Changing a nanobody against a Ligilactobacillus ruminis helix-turn-helix protein

The target is a helix-turn-helix domain-containing protein from Ligilactobacillus ruminis: MLNLNELKAERIRRGYSVEGLAQKMGHRKDWIYRRESGQATLGAYEFIEICQAMGCTEEETFSLFARLSHNWDKKGEDNLIHQ

The starting nanobody, numbered sequentially along its chain, is: DVQLVESGGGLVQAGGSLRLSCAASGFIPNILYSYWGRQAPGKGREWVSGINAAGNITAYASSVKGRFTISRDNAKNTLYLQMNNLKPEDTALYYCVKVAIVEVPGTDYYEFGFYWGQGTQVTVSS

Every structure and outcome here is a computed prediction, and none comes from a laboratory measurement.

Step 1. Binder I57, in CDR2, lies against target E58, E59 and F62. What does I57->A do? Result: Predicted binding is about the same, and the starting design remains the running best. The binder shifts and A57 touches only target E59, which suggests that the other isoleucine contacts are dispensable in this design.

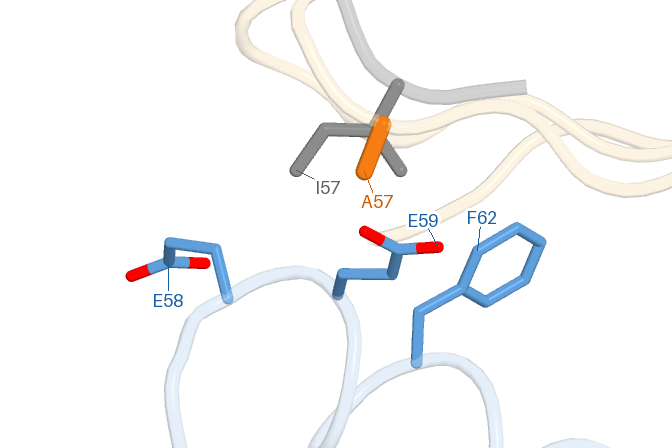
I57->A is shown with target E58, E59 and F62, with the old side chain gray, the new one orange and target residues blue. In every panel, a dashed line is a polar contact in that particular model; a bond that most other predictions lack is treated as absent in the text.

Step 2. Also in CDR2, binder G50 grazes target F62, which I57 contacts too. How does G50->E/I57->F fare? Result: The pair is predicted to bind far more weakly and is dropped. No reliable binding arrangement emerges. A charge beside the target's ring or extra bulk at 57 could be responsible, but the two cannot be separated.

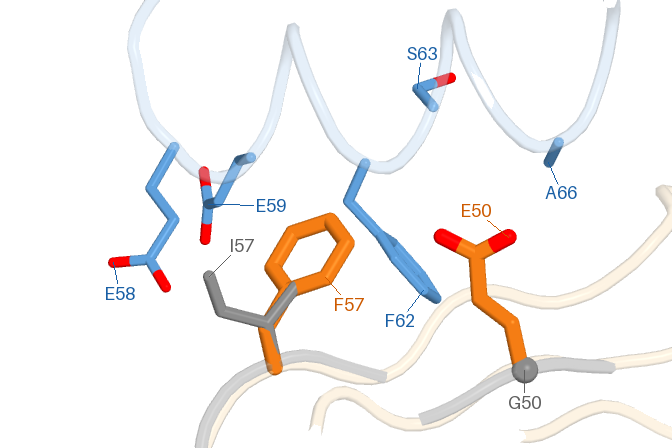
G50->E/I57->F is overlaid on the earlier design's pose, with target E58, E59, F62, S63 and A66.

Step 3. Binder G50 sits at the edge of target F62, and V99 in CDR3 rests against target F65. What follows from G50->S/V99->M? Result: The calculation strongly disfavors the pair, and neither change is kept. The binder cannot be placed with confidence. Both side chains grow, so crowding near the target's phenylalanines is plausible.

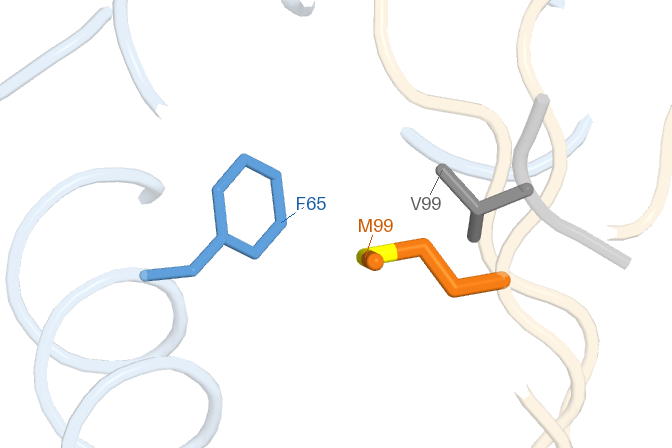
V99->M is shown with target F65.

Step 4. Binder G50 skims target F62. In CDR3, I101 contacts target A44 and Y45, while Y110 leans on Y45 and forms a backbone-to-backbone hydrogen bond with A44. What is the effect of G50->R/I101->R/Y110->H? Result: The set is predicted to destabilize the complex greatly and is discarded. No dependable pose is found. Long, charged arginines may suit these largely nonpolar spots poorly, though no single change can be blamed.

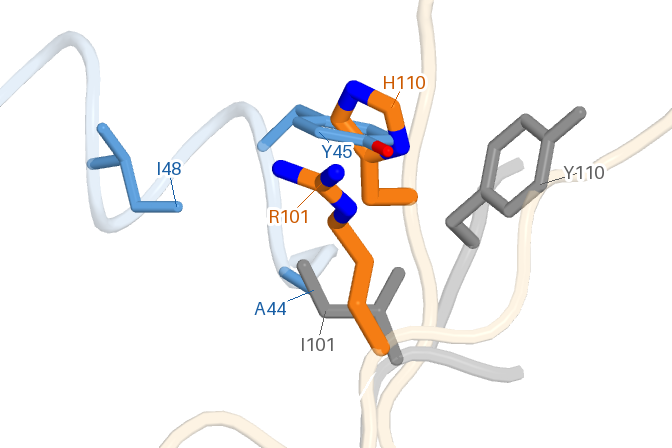
I101->R/Y110->H is overlaid on the earlier design's pose, with target A44, Y45 and I48.

Step 5. Neither binder L32 in CDR1 nor G113 in CDR3 keeps steady contact with the target. What happens with L32->F/G113->K? Result: This design is predicted to bind more tightly and becomes the running best. F32 meets target I48, F62 and F65, while K113 finds no lasting partner. As the binder shifts, its N52 gains target F62, its A59 loses F62, and its R45 leaves target W72. The new ring probably helps cover a hydrophobic patch, although this pair does not isolate it.

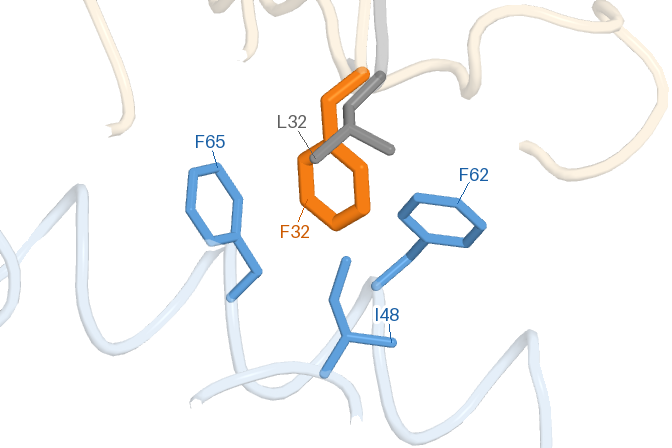
L32->F is shown with target I48, F62 and F65.

Step 6. Binder Y110 rests on target Y45, and its backbone hydrogen-bonds to that of target A44. What does Y110->H do alone? Result: The calculation sees little difference, and the change is not adopted. H110 keeps both interactions. A backbone bond needs no particular side chain, and the smaller ring seems an adequate partner for target Y45.

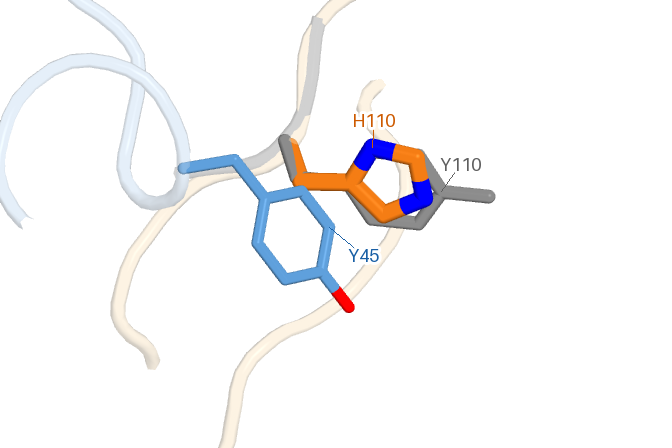
Y110->H is shown with target Y45.

Step 7. Binder Y35 in CDR1 has no steady target contact, Y110 engages target A44 and Y45, and F112 in CDR3 nestles among target L2, A44, F47 and F65. How does Y35->I/Y110->A/F112->S fare? Result: It is predicted to bind far worse, so the running best stands. The model offers no trustworthy pose. Three aromatic rings disappear together, and the loss of F112 from its hydrophobic surroundings is a likely contributor.

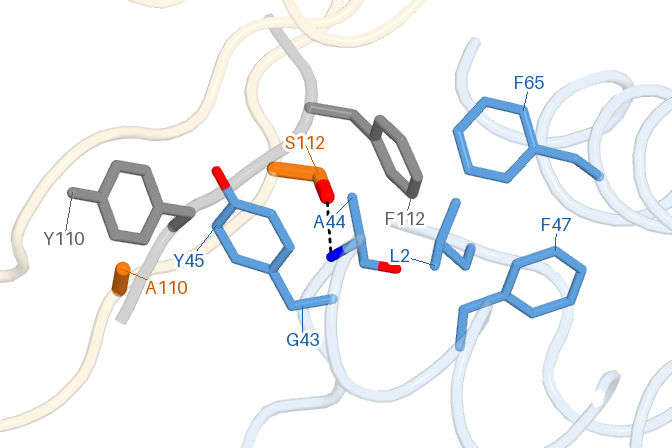
Y110->A/F112->S is shown with target L2, G43, A44, Y45, F47 and F65.

Step 8. Binder I31 in CDR1 makes no lasting contact. In CDR3, Y109 now touches target T41, and Y110 engages target A44 and Y45. What comes of I31->L/Y109->F/Y110->H? Result: The calculation favors this set, and all three changes enter the running best. The pose moves, F109 contacts target G43 as well as T41, H110 keeps the earlier interactions, and L31 still has no partner. Shedding the hydroxyl may let ring 109 settle against this target loop. Y110->H was neutral alone, but the credit cannot be assigned further.

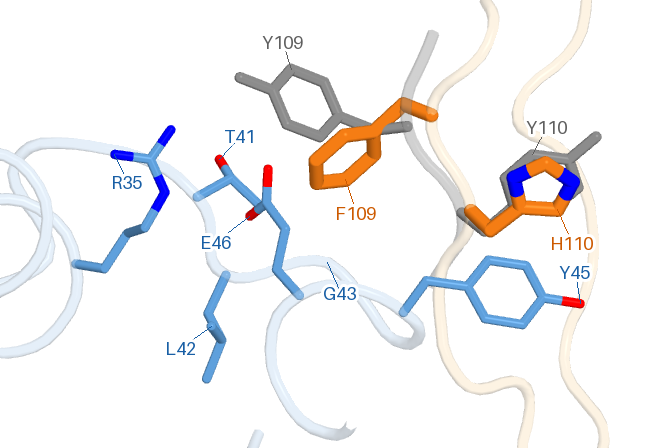
Y109->F/Y110->H is shown with target R35, T41, L42, G43, Y45 and E46.

Step 9. Binder N52 in CDR2 touches target F62, I101 meets target A44 and Y45, and F112 sits among target L2, A44, F47 and F65. What does N52->R/I101->L/F112->R do? Result: Binding is predicted to be much weaker, and the set is rejected. No convincing complex forms in the model. Burying a charge in place of F112 would probably be costly, though the other changes may contribute.

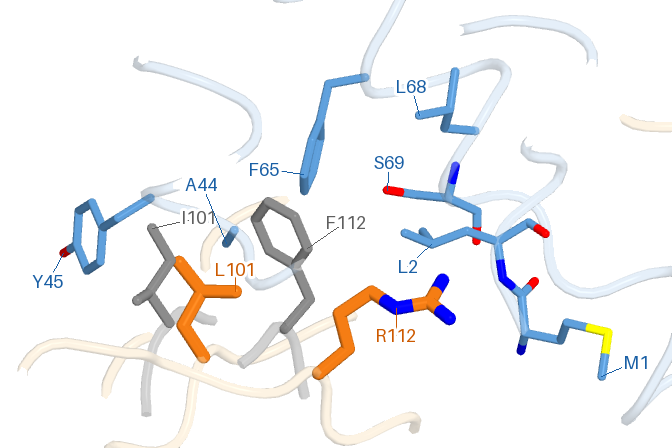
I101->L/F112->R is shown with target M1, L2, A44, Y45, F65, L68 and S69.

Step 10. Binder Y33, in CDR1, lies across target F62 and F65. What is the effect of Y33->S? Result: The variant is predicted to bind worse, so tyrosine stays. The binder shifts, and S33 retains target F62 but loses F65. A small polar side chain apparently cannot span both rings.

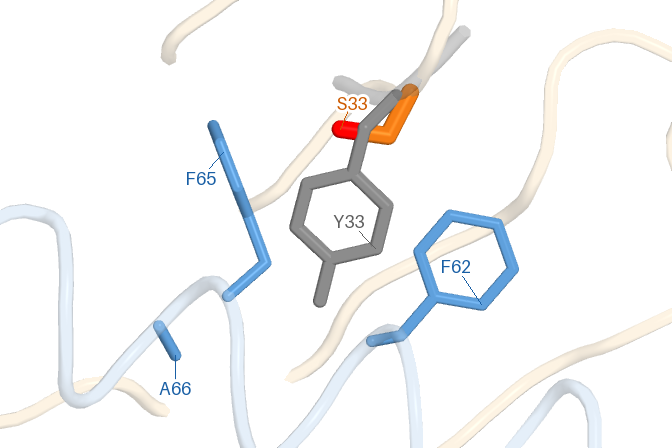
Y33->S is shown with target F62, F65 and A66.

Step 11. Binder N30 in CDR1 hydrogen-bonds to target Y45, F32 covers target I48, F62 and F65, and I101 contacts target A44 and Y45. What follows from N30->Y/F32->G/I101->T? Result: The calculation heavily disfavors the combination, and it is set aside. The binder's position becomes uncertain. Stripping nonpolar surface from 32 and 101 while replacing a hydrogen-bonding residue offers several possible causes.

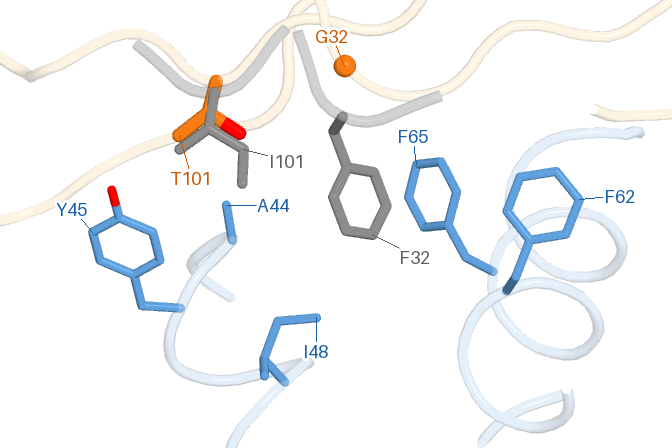
F32->G/I101->T is shown with target A44, Y45, I48, F62 and F65.

Step 12. Binder F112 is surrounded by target L2, A44, F47 and F65. How does F112->Y fare? Result: It is predicted to destabilize the complex severely and is not kept. Y112 gains a hydrogen bond to the backbone of target A44 and retains L2, A44 and F65, but loses F47. The pose shifts, and binder F32 leaves target F62. The pocket seems too snug or too nonpolar for a hydroxyl, even one that finds a partner.

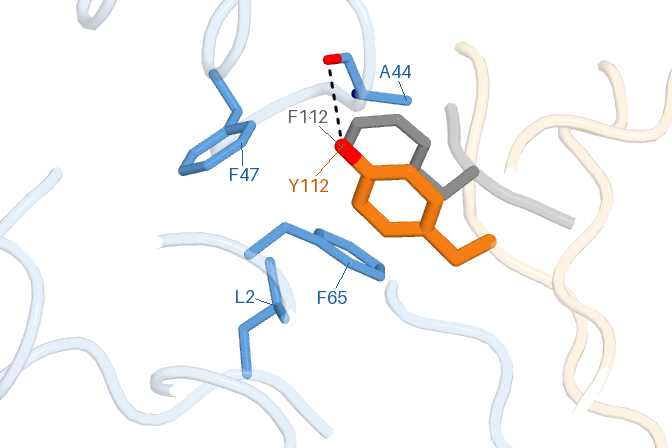
F112->Y is shown with target L2, A44, F47 and F65.

Step 13. Binder E103, in CDR3, has no steady contact with the target. What does the charge reversal E103->R do? Result: The variant is predicted to bind better and takes over as the running best. The pose shifts, yet R103 has no steady partner either, so contacts do not explain the gain. Longer-range attraction to the target's acidic residues or altered loop shape is possible.

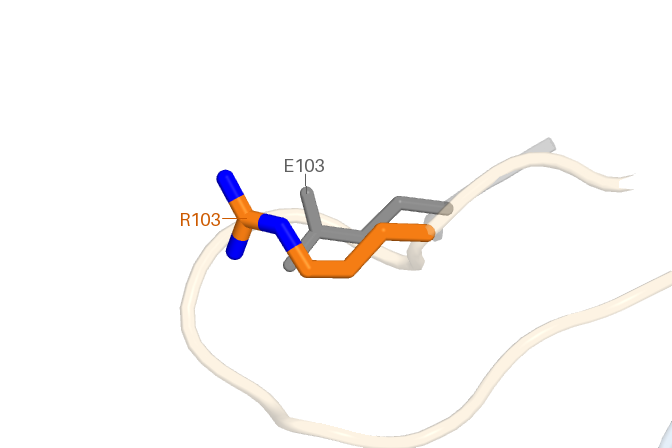
E103->R is shown, with no target residue close enough to be drawn.

Step 14. Binder F32 rests against target I48, F62 and F65. What happens with F32->L, which restores the starting residue? Result: Leucine is predicted to bind more weakly, and phenylalanine is retained. L32 holds none of those contacts. In the shifted pose, binder N52 loses target F62, while binder R45 gains a hydrogen bond to the backbone of target W72. This single change supports the inference that the ring contributed in step 5.

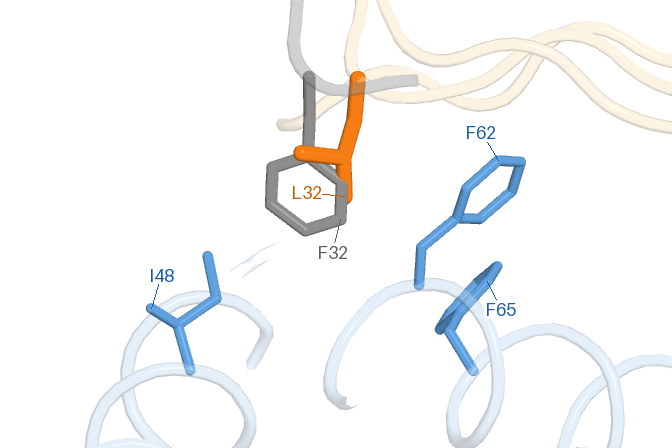
F32->L is shown with target I48, F62 and F65.

Step 15. Binder Y35 now brushes target S69, and K113 now lies against target Q83. What comes of Y35->S/K113->S? Result: The pair is predicted to bind much worse and is dropped. The binder moves, S35 touches target W72, S113 has no steady partner, and binder F32 loses target F62. Either larger residue may help hold the binder's loops in position.

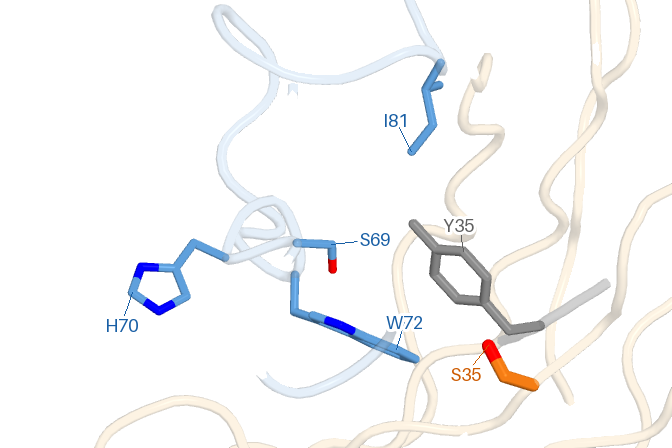
Y35->S is shown with target S69, H70, W72 and I81.

Step 16. Binder N52 contacts target F62, V99 contacts target F65, and I101 meets target A44 and Y45. How does N52->K/V99->Y/I101->F fare? Result: The set is strongly disfavored by the calculation, leaving the running best unchanged. No pose can be trusted. All three side chains grow and may overfill the interface, but their effects cannot be separated.

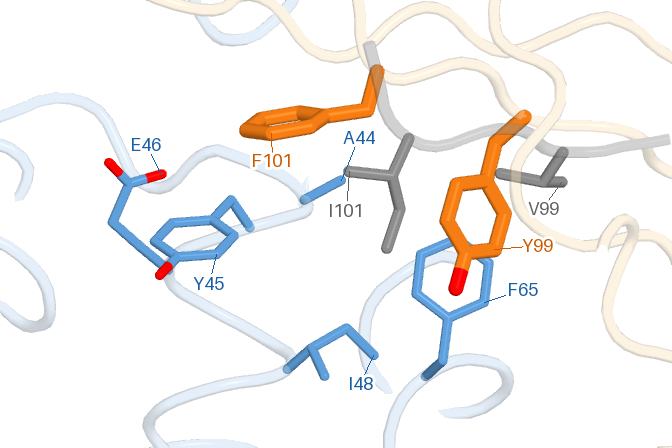
V99->Y/I101->F is shown with target A44, Y45, E46, I48 and F65.

Step 17. Binder F32 covers target I48, F62 and F65, and N52 also touches F62. What does F32->A/N52->Y do? Result: Far weaker binding is predicted, and neither change is carried forward. A32 loses its hold on the target, and Y52 only grazes target F62. As the pose shifts, binder I57 loses target E59 and F62, while binder A59 picks up target E59. A ring at 52 apparently cannot replace the one at 32, and may add a cost of its own.

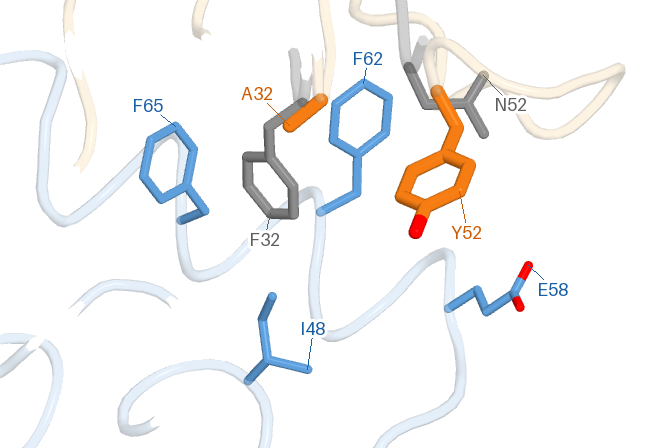
F32->A/N52->Y is shown with target I48, E58, F62 and F65.

Step 18. Binder F114, in CDR3, contacts target L2, F65, S69 and Q83, and its backbone hydrogen-bonds to Q83. What is the effect of F114->I? Result: The change is predicted to destabilize the complex greatly and is rejected. I114 merely skims target F65 and S69. Binder Y33 loses target F65 and binder I57 loses target F62. Binder Y35 gains a hydrogen bond to target S69 and binder R45 reaches target K74, without making up the loss. Hydrophobicity alone seems insufficient where a broad, flat ring fits.

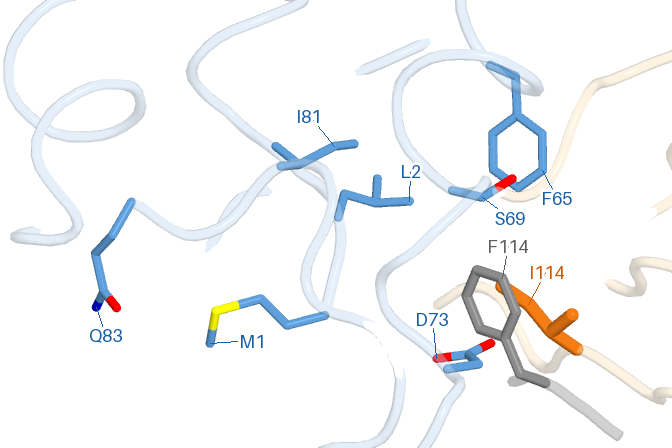
F114->I is shown with target M1, L2, F65, S69, D73, I81 and Q83.

The overall best design comes from step 13, carries I31->L/L32->F/E103->R/Y109->F/Y110->H/G113->K, and is predicted to bind far more tightly than the start: DVQLVESGGGLVQAGGSLRLSCAASGFIPNLFYSYWGRQAPGKGREWVSGINAAGNITAYASSVKGRFTISRDNAKNTLYLQMNNLKPEDTALYYCVKVAIVRVPGTDFHEFKFYWGQGTQVTVSS

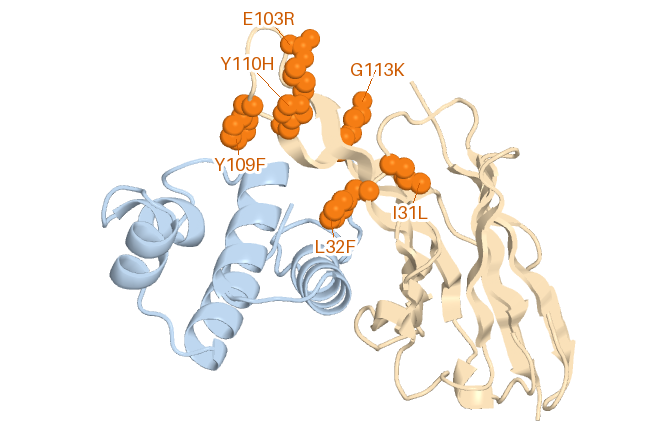
The whole final complex is shown with the target pale blue, the binder pale orange and the side chains that differ from the start as orange spheres.

The predictions favor a binder that covers the target's hydrophobic helical surface, centered on F62 and F65, with aromatic rings. Single changes give the clearest support to binder F32 against target I48, F62 and F65, binder Y33 across F62 and F65, binder F112 among L2, A44, F47 and F65, and binder F114 against L2, F65, S69 and Q83. The calculation disfavors leucine at 32, serine at 33, isoleucine at 114 and even an added hydroxyl at 112.

Around this core, the favored design keeps G50, N52 and the branched nonpolar V99 and I101. Replacements there were disfavored, but always alongside other changes, so avoiding bulk and charge at these positions is a tentative lesson. Binder position 110 accepts tyrosine or histidine with its backbone bond to target A44 intact, and 57 tolerates alanine in the starting design. Arginine is favored over glutamate at 103 without direct contact, whereas L31, F109 and K113 are supported only in combinations. Framework residues complete the modelled interface, with binder W47 against target A66 and H70, and binder R45 and W116 along the target's tail from D78 to I81, though none was varied.